# Shaping a minibinder for a type III secretion needle subunit

Target, an EscF/YscF/HrpA family needle major subunit from Alphaproteobacteria: MSFDMKSMSNNLNSVVTQKASELEALSNNPNSLDDTAHMLEMQQAMQTWSMSINLQSTLMKNYGDAVKSIIQNMR

Starting minibinder, 75 residues: RRLKIKLIKFFEKTLDEKEKIVQDLANQVKEIEKEADEDDEDFLFFKKIVQQIVKSFLKMKKIMKKYIKRLKKSL

Folding the sequences together gives this model.
Amino acid sequence: MSFDMKSMSNNLNSVVTQKASELEALSNNPNSLDDTAHMLEMQQAMQTWSMSINLQSTLMKNYGDAVKSIIQNMR
Amino acid sequence: RRLKIKLIKFFEKTLDEKEKIVQDLANQVKEIEKEADEDDEDFLFFKKIVQQIVKSFLKMKKIMKKYIKRLKKSL
Repeated sequence: MSFDMKSMSNNLNSVVTQKASELEALSNNPNSLDDTAHMLEMQQAMQTWSMSINLQSTLMKNYGDAVKSIIQNMR
Repeated sequence: RRLKIKLIKFFEKTLDEKEKIVQDLANQVKEIEKEADEDDEDFLFFKKIVQQIVKSFLKMKKIMKKYIKRLKKSL
């Protein structure tokens, strides 16, 4: 079994996009300002989006570090 | 009212934290770009994905700033 960094990066980008769309939909619901359950749903959606950004950014930081290291070693 | 204040702090803190992460990735692109060949496929992929992350974050920041503004007005 092998993982492809480019495939994983594209998959995580899709997850980020999906979570952002869900958060946007919730933010447009007028009930989210006056209903405790809807406000907590917004909090949960934001946490989920935040986690997806953390995972994607960690992968990309590692990818960037590898690219930088390869370039510097070729000198 | 108390919940709204806690959520405003949570959303603002989360946006600030993710903005710093995204900024660091954008800075890393600029650092590697100084040394990378224009046709380096791994760098071009890295740059492309980071640009997508930046674009997605800016859209989410706009959406969430609007929602936060509405929460503050409803206090």

The site is mostly helical. The binder's two helices lie along a surface rich in methionine, including target Met39, Met42, Met46 and Met60, with polar groups such as target Lys6, Asn54 and Lys68 around it. Every structure here, and every gain, loss or tie, is a computational estimate rather than a measurement.

Each step makes swaps in the baseline, the best binder so far. Swapped residues always belong to the binder, and the partners they touch belong to the target.

## Step 1

Problem: Leu25, in helix 1, rests on target Ser57, Met60 and Lys61. Asp42, in helix 2, forms a salt bridge with Lys6 and a hydrogen bond with Tyr63. Does L25P/D42M leave predicted binding better or worse?

Solution: Worse. Pro25 only grazes the target, and Met42 trades its polar bonds for packing on target Tyr63, Val67 and Ile70. Either proline's disruption of the helix or the lost charge pair could be responsible.

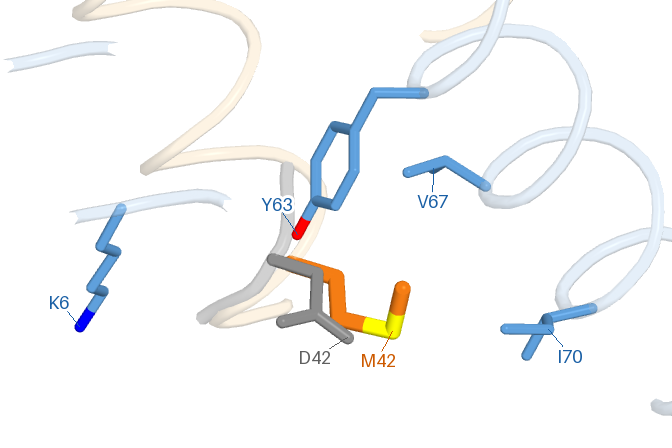
D42M beside target Lys6, Tyr63, Val67 and Ile70, with the old side chain gray, the new one orange and the target blue. Only one of the repeated predictions is pictured each time, with dashes for its possible hydrogen bonds; the text goes by what most predictions agree on, which may be fewer bonds.

## Step 2

Problem: Lys18, in helix 1, lies against target Trp49, Ser50 and Ile53 and hydrogen-bonds to Ser50 and Asn54. Leu25 covers Ser57, Met60 and Lys61. Would K18Q/L25Y be a stronger or weaker candidate?

Solution: Much weaker, the prediction says. Gln18 keeps lysine's contacts, while Tyr25 bonds to the target's Ser57 backbone but leaves Lys61. Lost charge or a crowding ring may matter, though the contacts hardly explain so large a drop.

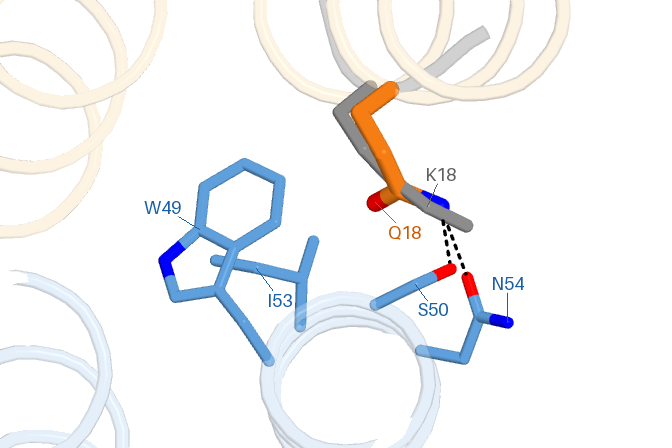
K18Q with target Trp49, Ser50, Ile53 and Asn54.

## Step 3

Problem: Glu41 skims target Lys6, while Asp42 bonds to Lys6 and Tyr63. Where does E41L/D42E land relative to the baseline?

Solution: On par, as modelled. Leu41 makes no lasting contact. Glu42 loses the hydrogen bond but keeps the salt bridge, suggesting that either acid can serve target Lys6.

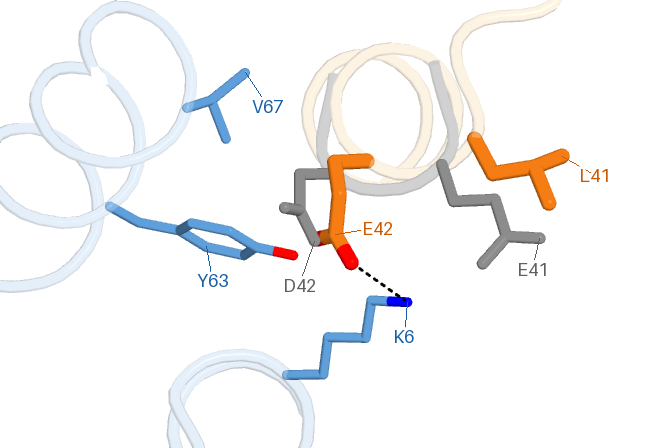
E41L/D42E near target Lys6, Tyr63 and Val67.

## Step 4

Problem: In helix 2, Phe46 sits on target Met60, Tyr63 and Gly64, and Leu71 on the loop residue Leu33. Is F46L/L71Y predicted to bind better, worse or the same?

Solution: About the same. Leu46 reaches the same partners, so a ring seems unnecessary there. Tyr71 shifts to target Asp35 and Met39, perhaps replacing what it gives up.

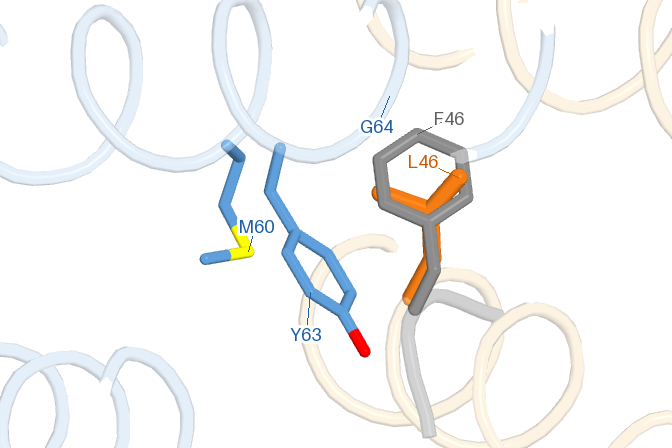
F46L against target Met60, Tyr63 and Gly64.

## Step 5

Problem: Phe10 lies across target Gln43, Met46 and Gln47, and binder Ile53 touches target Gln56. Should F10W/I53R take priority when choosing binders to make?

Solution: There is no particular reason; predicted binding is essentially unchanged. Trp10 covers the same patch. Arg53 hydrogen-bonds to target Asn13 and Gln56, but binder Gln52 loses its own bond to Asn13, so the changes may cancel.

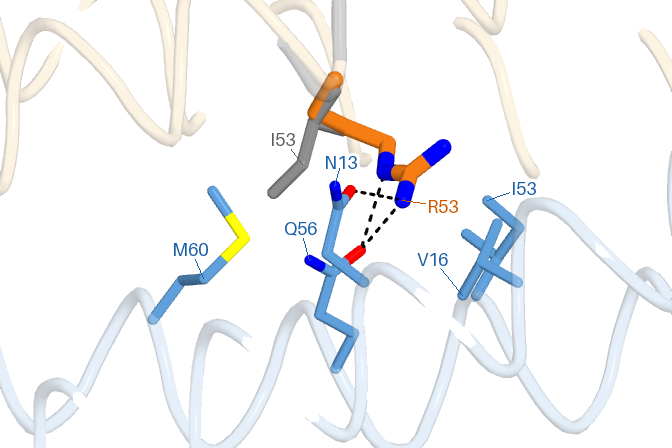
I53R among target Asn13, Val16, Ile53 and Gln56.

## Step 6

Problem: Phe11 nestles against target Met42, Gln43 and Met46, and Leu25 against Ser57, Met60 and Lys61. Is F11N/L25M expected to bind worse than the baseline?

Solution: Yes, worse. Asn11 offers only a hydrogen bond to target Gln43, and Met25 keeps Ser57 and Met60. A small polar group is probably a poor cover for two methionines, although neither swap is tested alone.

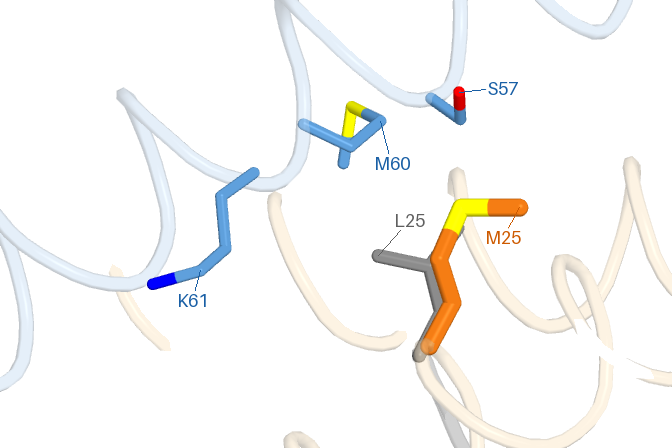
L25M with target Ser57, Met60 and Lys61.

## Step 7

Problem: Phe45 contacts target Lys6, Ser9 and Tyr63, and Ile49 contacts target Met60. Does F45W/I49M raise or lower predicted binding?

Solution: Neither; it looks about equal. Trp45 adds target Met60, and Met49 adds Ser9 and Asn13. This stretch seems to accept larger hydrophobic side chains without rewarding them.

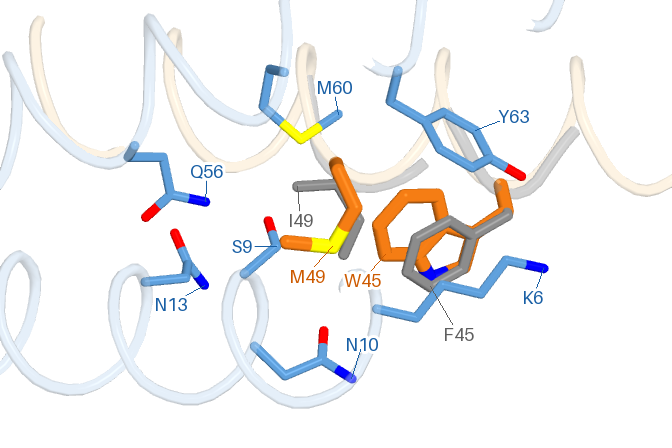
F45W/I49M near target Lys6, Ser9, Asn13, Met60 and Tyr63.

## Step 8

Problem: Phe11 touches target Met42, Gln43 and Met46, while Ser56, in helix 2, only brushes Val16. Would F11L/S56R be a stronger or weaker candidate?

Solution: Stronger, by prediction, and it becomes the baseline. Arg56 hydrogen-bonds to target Asn13, Thr17 and Gln56. Leu11 keeps only Met46, but binder Leu7 now reaches Met42. Arginine's length and multiple donors plausibly suit the polar patch, though the swaps share the credit.

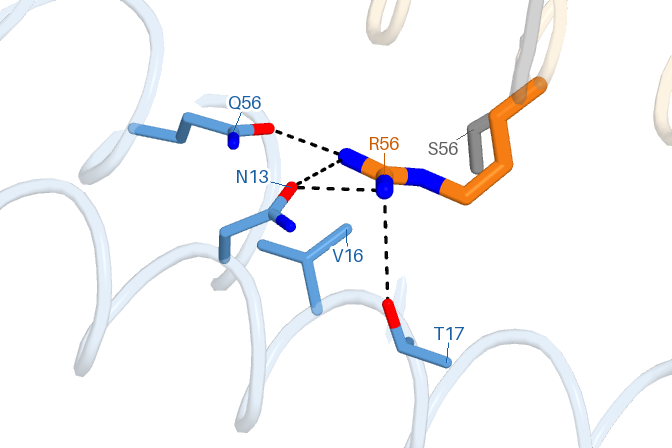
S56R with target Asn13, Val16, Thr17 and Gln56.

## Step 9

Problem: Ile32, in helix 1, leans on target Gly64 and Lys68, and Phe43 grazes Val67. Where does I32Y/F43Y land against the new baseline?

Solution: Below it in predicted binding. Tyr32 moves onto target Val67, and Tyr43 has no stable contact. Binder Leu25 loses target Met60 and binder Gln28 loses Gly64 and Asp65, suggesting that added bulk displaces this part of the helix.

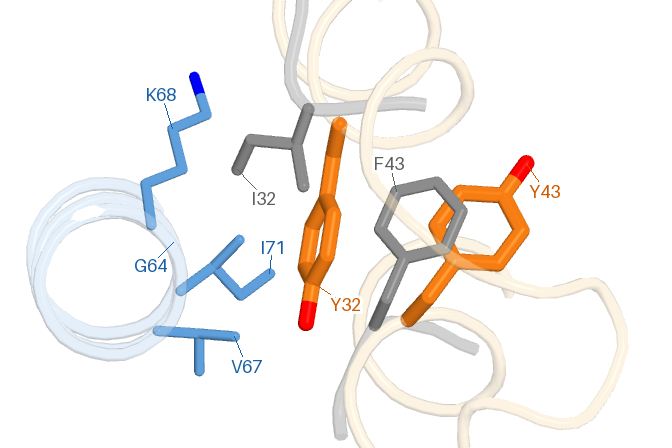
I32Y/F43Y near target Gly64, Val67, Lys68 and Ile71.

## Step 10

Problem: Thr14 rests on target Met46, and Arg56 bonds to Asn13, Thr17 and Gln56. Is T14D/R56V predicted to be better, worse or the same?

Solution: Worse. Asp14 keeps target Met46 and adds a hydrogen bond to Ser50, but Val56 loses all of arginine's bonds. That fits a useful role for Arg56, although a charge beside methionine could also be costly.

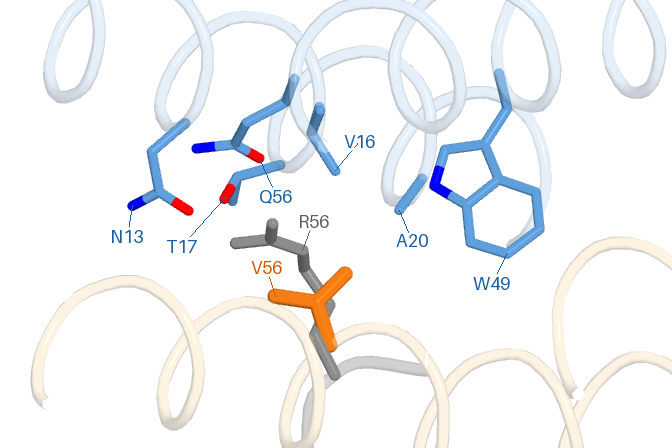
R56V with target Asn13, Val16, Thr17 and Gln56.

## Step 11

Problem: Leu25 covers target Ser57, Met60 and Lys61, while Ser74, near the binder's end, skims Leu33 and Asp34. Does L25I/S74R deserve priority?

Solution: Not particularly; computed binding holds level. Ile25 keeps target Ser57 and Met60. Arg74 packs on Leu33 and forms a salt bridge with Asp34, perhaps too exposed to water to add much.

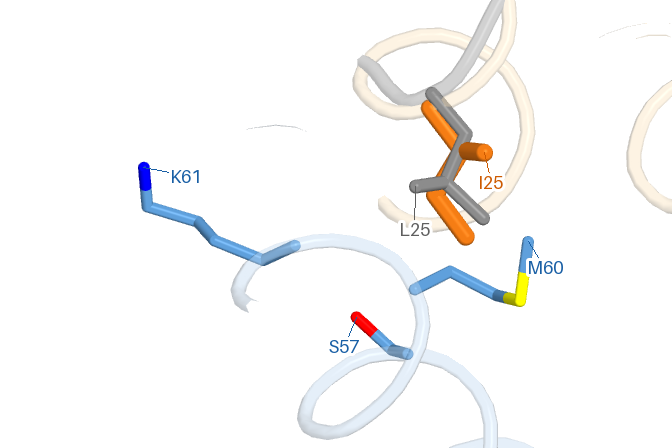
L25I against target Ser57, Met60 and Lys61.

## Step 12

Problem: Glu35 lightly touches target Ile71, Gln72 and Arg75, and Phe57 lies on Trp49. Is E35D/F57G expected to bind worse?

Solution: No, the two are comparable. Asp35 only brushes target Ile71, and Gly57 loses Trp49. The ring's contact appears dispensable, although glycine generally destabilizes helices.

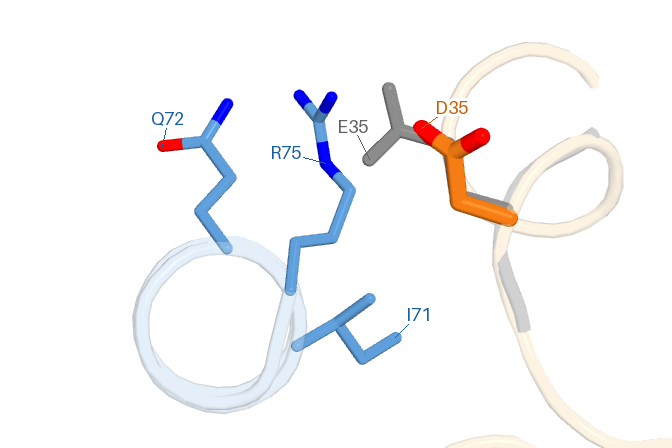
E35D near target Ile71, Gln72 and Arg75.

## Step 13

Problem: Leu7 fits against target Met39, Met42 and Gln43, and Glu35 skims Ile71, Gln72 and Arg75. Does L7M/E35A leave predicted binding better or worse?

Solution: Neither. Met7 retains all three partners, as suits a flexible hydrophobic chain of similar size. Ala35 grazes only target Ile71, probably sacrificing little.

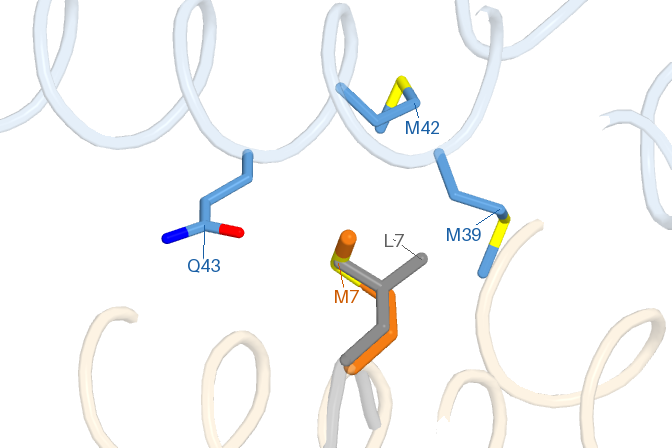
L7M with target Met39, Met42 and Gln43.

## Step 14

Problem: Arg1, ahead of helix 1, has no lasting target contact, and Ile32 presses on target Gly64 and Lys68. Would R1D/I32V be a stronger or weaker candidate?

Solution: Stronger, as computed, and it becomes the baseline. Asp1 also stays clear of the target, and Val32 touches it only lightly. Binder Glu35 now engages target Gln72 and Arg75. Valine may let the helix settle closer, or aspartate may stabilize the helix's start; the contacts cannot decide.

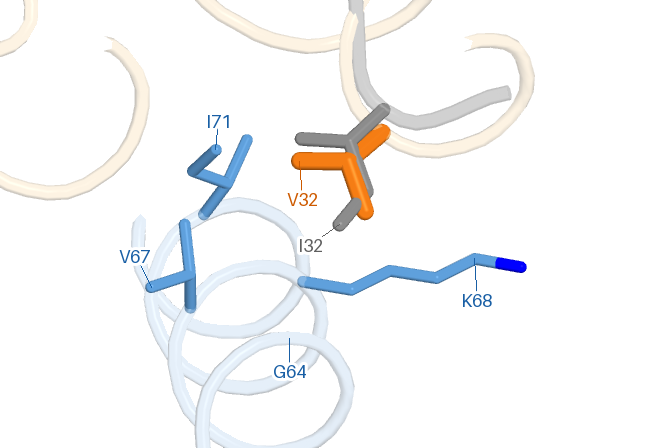
I32V near target Gly64, Val67, Lys68 and Ile71.

## Step 15

Problem: Glu35 now hydrogen-bonds to target Gln72 and, through a backbone bond, to Arg75. Phe46 sits on Met60, Tyr63 and Gly64. Where does E35D/F46Y land?

Solution: On par in the prediction. Tyr46 keeps the same partners, while the shorter Asp35 loses both bonds. Those bonds therefore seem unlikely to explain the previous gain alone.

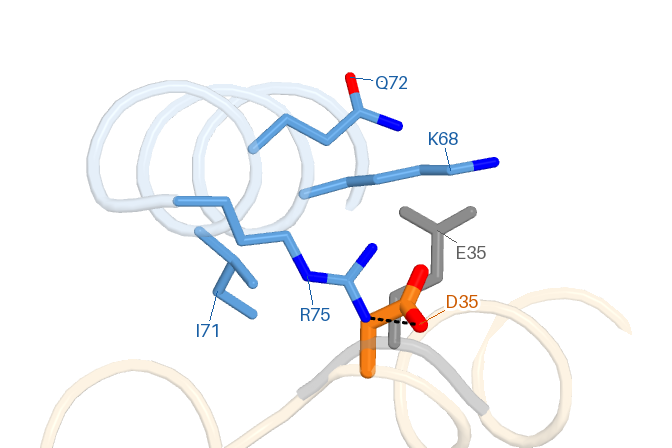
E35D with target Lys68, Ile71, Gln72 and Arg75.

## Step 16

Problem: Leu7 contacts target Met39, Met42 and Gln43, and Leu15 contacts Met46. Is L7I/L15A predicted to be better, worse or the same?

Solution: Worse. Ile7 retains only target Met39, and Ala15 scarcely reaches Met46. Both swaps thin the cover over the methionines, which likely need more reach than early-branching isoleucine or tiny alanine provides here.

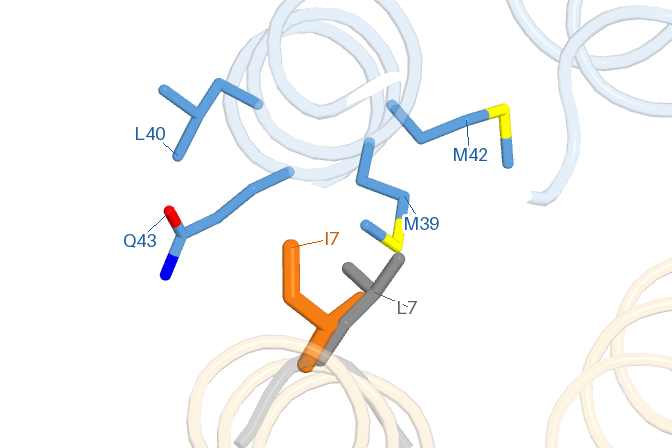
L7I beside target Met39, Leu40, Met42 and Gln43.

## Step 17

Problem: Asp24 makes no stable target contact, and Val32 brushes target Gly64, Val67, Lys68 and Ile71. Should D24E/V32L take priority?

Solution: No particular reason; expected binding is about unchanged. Binder Glu24 remains out of contact. Leu32 packs on target Gly64, Val67 and Lys68, while binder Glu31 and Glu35 lose their bonds to Lys68 and Gln72. Packing may offset polar losses, so valine is apparently not essential.

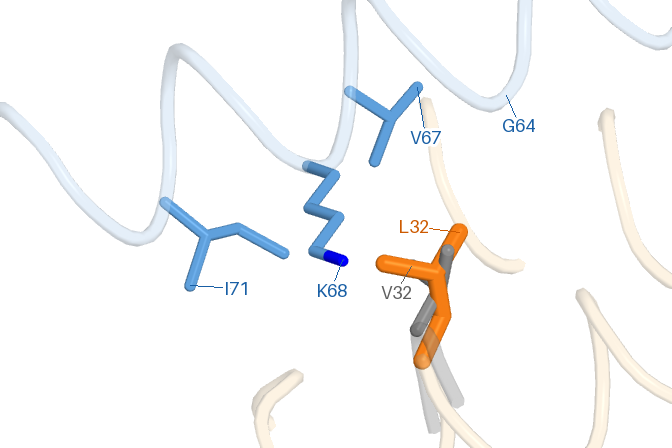
V32L with target Gly64, Val67, Lys68 and Ile71.

## Step 18

Problem: Lys4 touches target Met39 and forms a salt bridge with Asp34, while Ser74 rests on Leu33. Is K4Y/S74M expected to bind worse?

Solution: No, they are comparable. Tyr4 keeps target Met39 and hydrogen-bonds to Asp34 and the Leu33 backbone, plausibly replacing the salt bridge. Met74 only grazes Asp34.

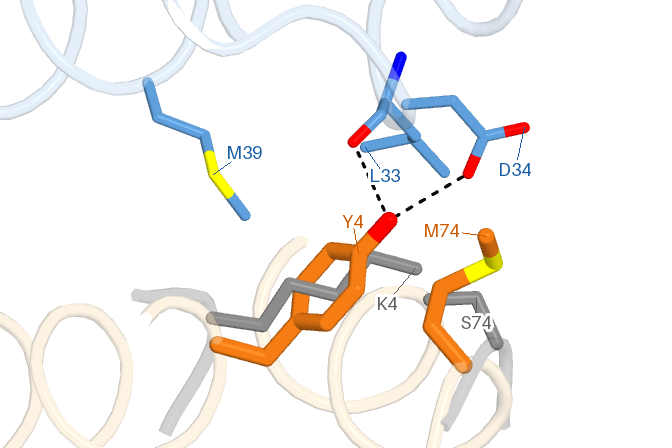
K4Y/S74M near target Leu33, Asp34 and Met39.

## Step 19

Problem: Lys18 lies along target Trp49, Ser50 and Ile53, bonding to Ser50 and Asn54. Asp42 bonds to Lys6 and Tyr63. Does K18Y/D42E leave predicted binding better or worse?

Solution: Worse. Glu42 preserves both bonds. Tyr18 bonds to the target's Ser50 backbone but loses Trp49 and the hydrogen bond to Asn54. Because D42E was tolerated in step 3, losing lysine is the likelier cause.

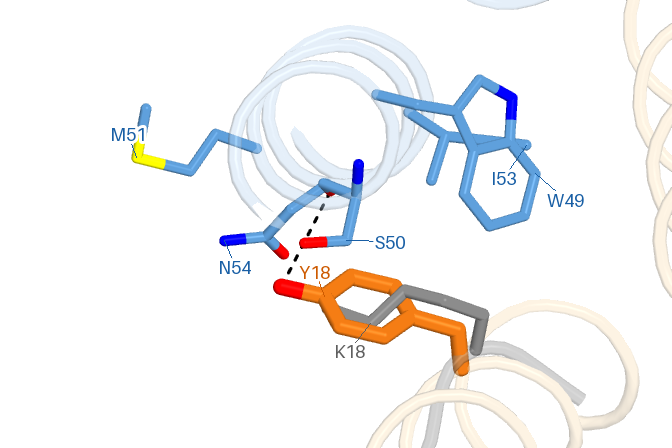
K18Y with target Trp49, Ser50, Ile53 and Asn54.

## What this target wants

The best design, from step 14, carries R1D/F11L/I32V/S56R and is predicted to bind far better than the start, with a confidently modelled interface.

Final sequence: DRLKIKLIKFLEKTLDEKEKIVQDLANQVKEVEKEADEDDEDFLFFKKIVQQIVKRFLKMKKIMKKYIKRLKKSL

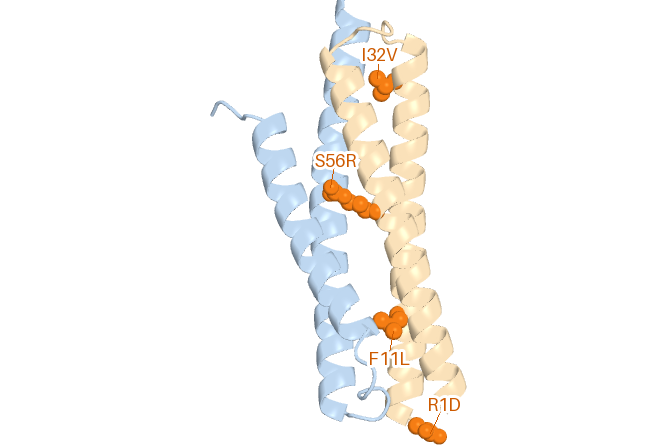
The final complex, with the target pale blue, the binder pale orange and the side chains changed from the start as orange spheres.

The predictions favor hydrophobic cover over target Met39, Met42 and Met46, supplied by leucine or methionine at binder position 7, an aromatic at 10, and leucines at 11 and 15. Around target Met60, they favor leucine or isoleucine at binder position 25 and accept varied hydrophobic side chains at 45, 46 and 49. Position 32 does best with a modest aliphatic residue, valine or leucine.

The favored polar anchors are binder Lys18 at target Ser50 and Asn54, binder Arg56 at target Asn13 and Thr17, and an acid at binder position 42 facing target Lys6. Lys18's charge may matter, since both variants lacking it decline, even one that keeps its contacts. Binder positions 4, 35 and 74 appear permissive.

Because the swaps come in pairs, individual blame remains an inference. Still, the predictions argue against proline or tyrosine at binder position 25, tyrosine at 32, small or polar replacements over the methionines, and removing the polar anchors.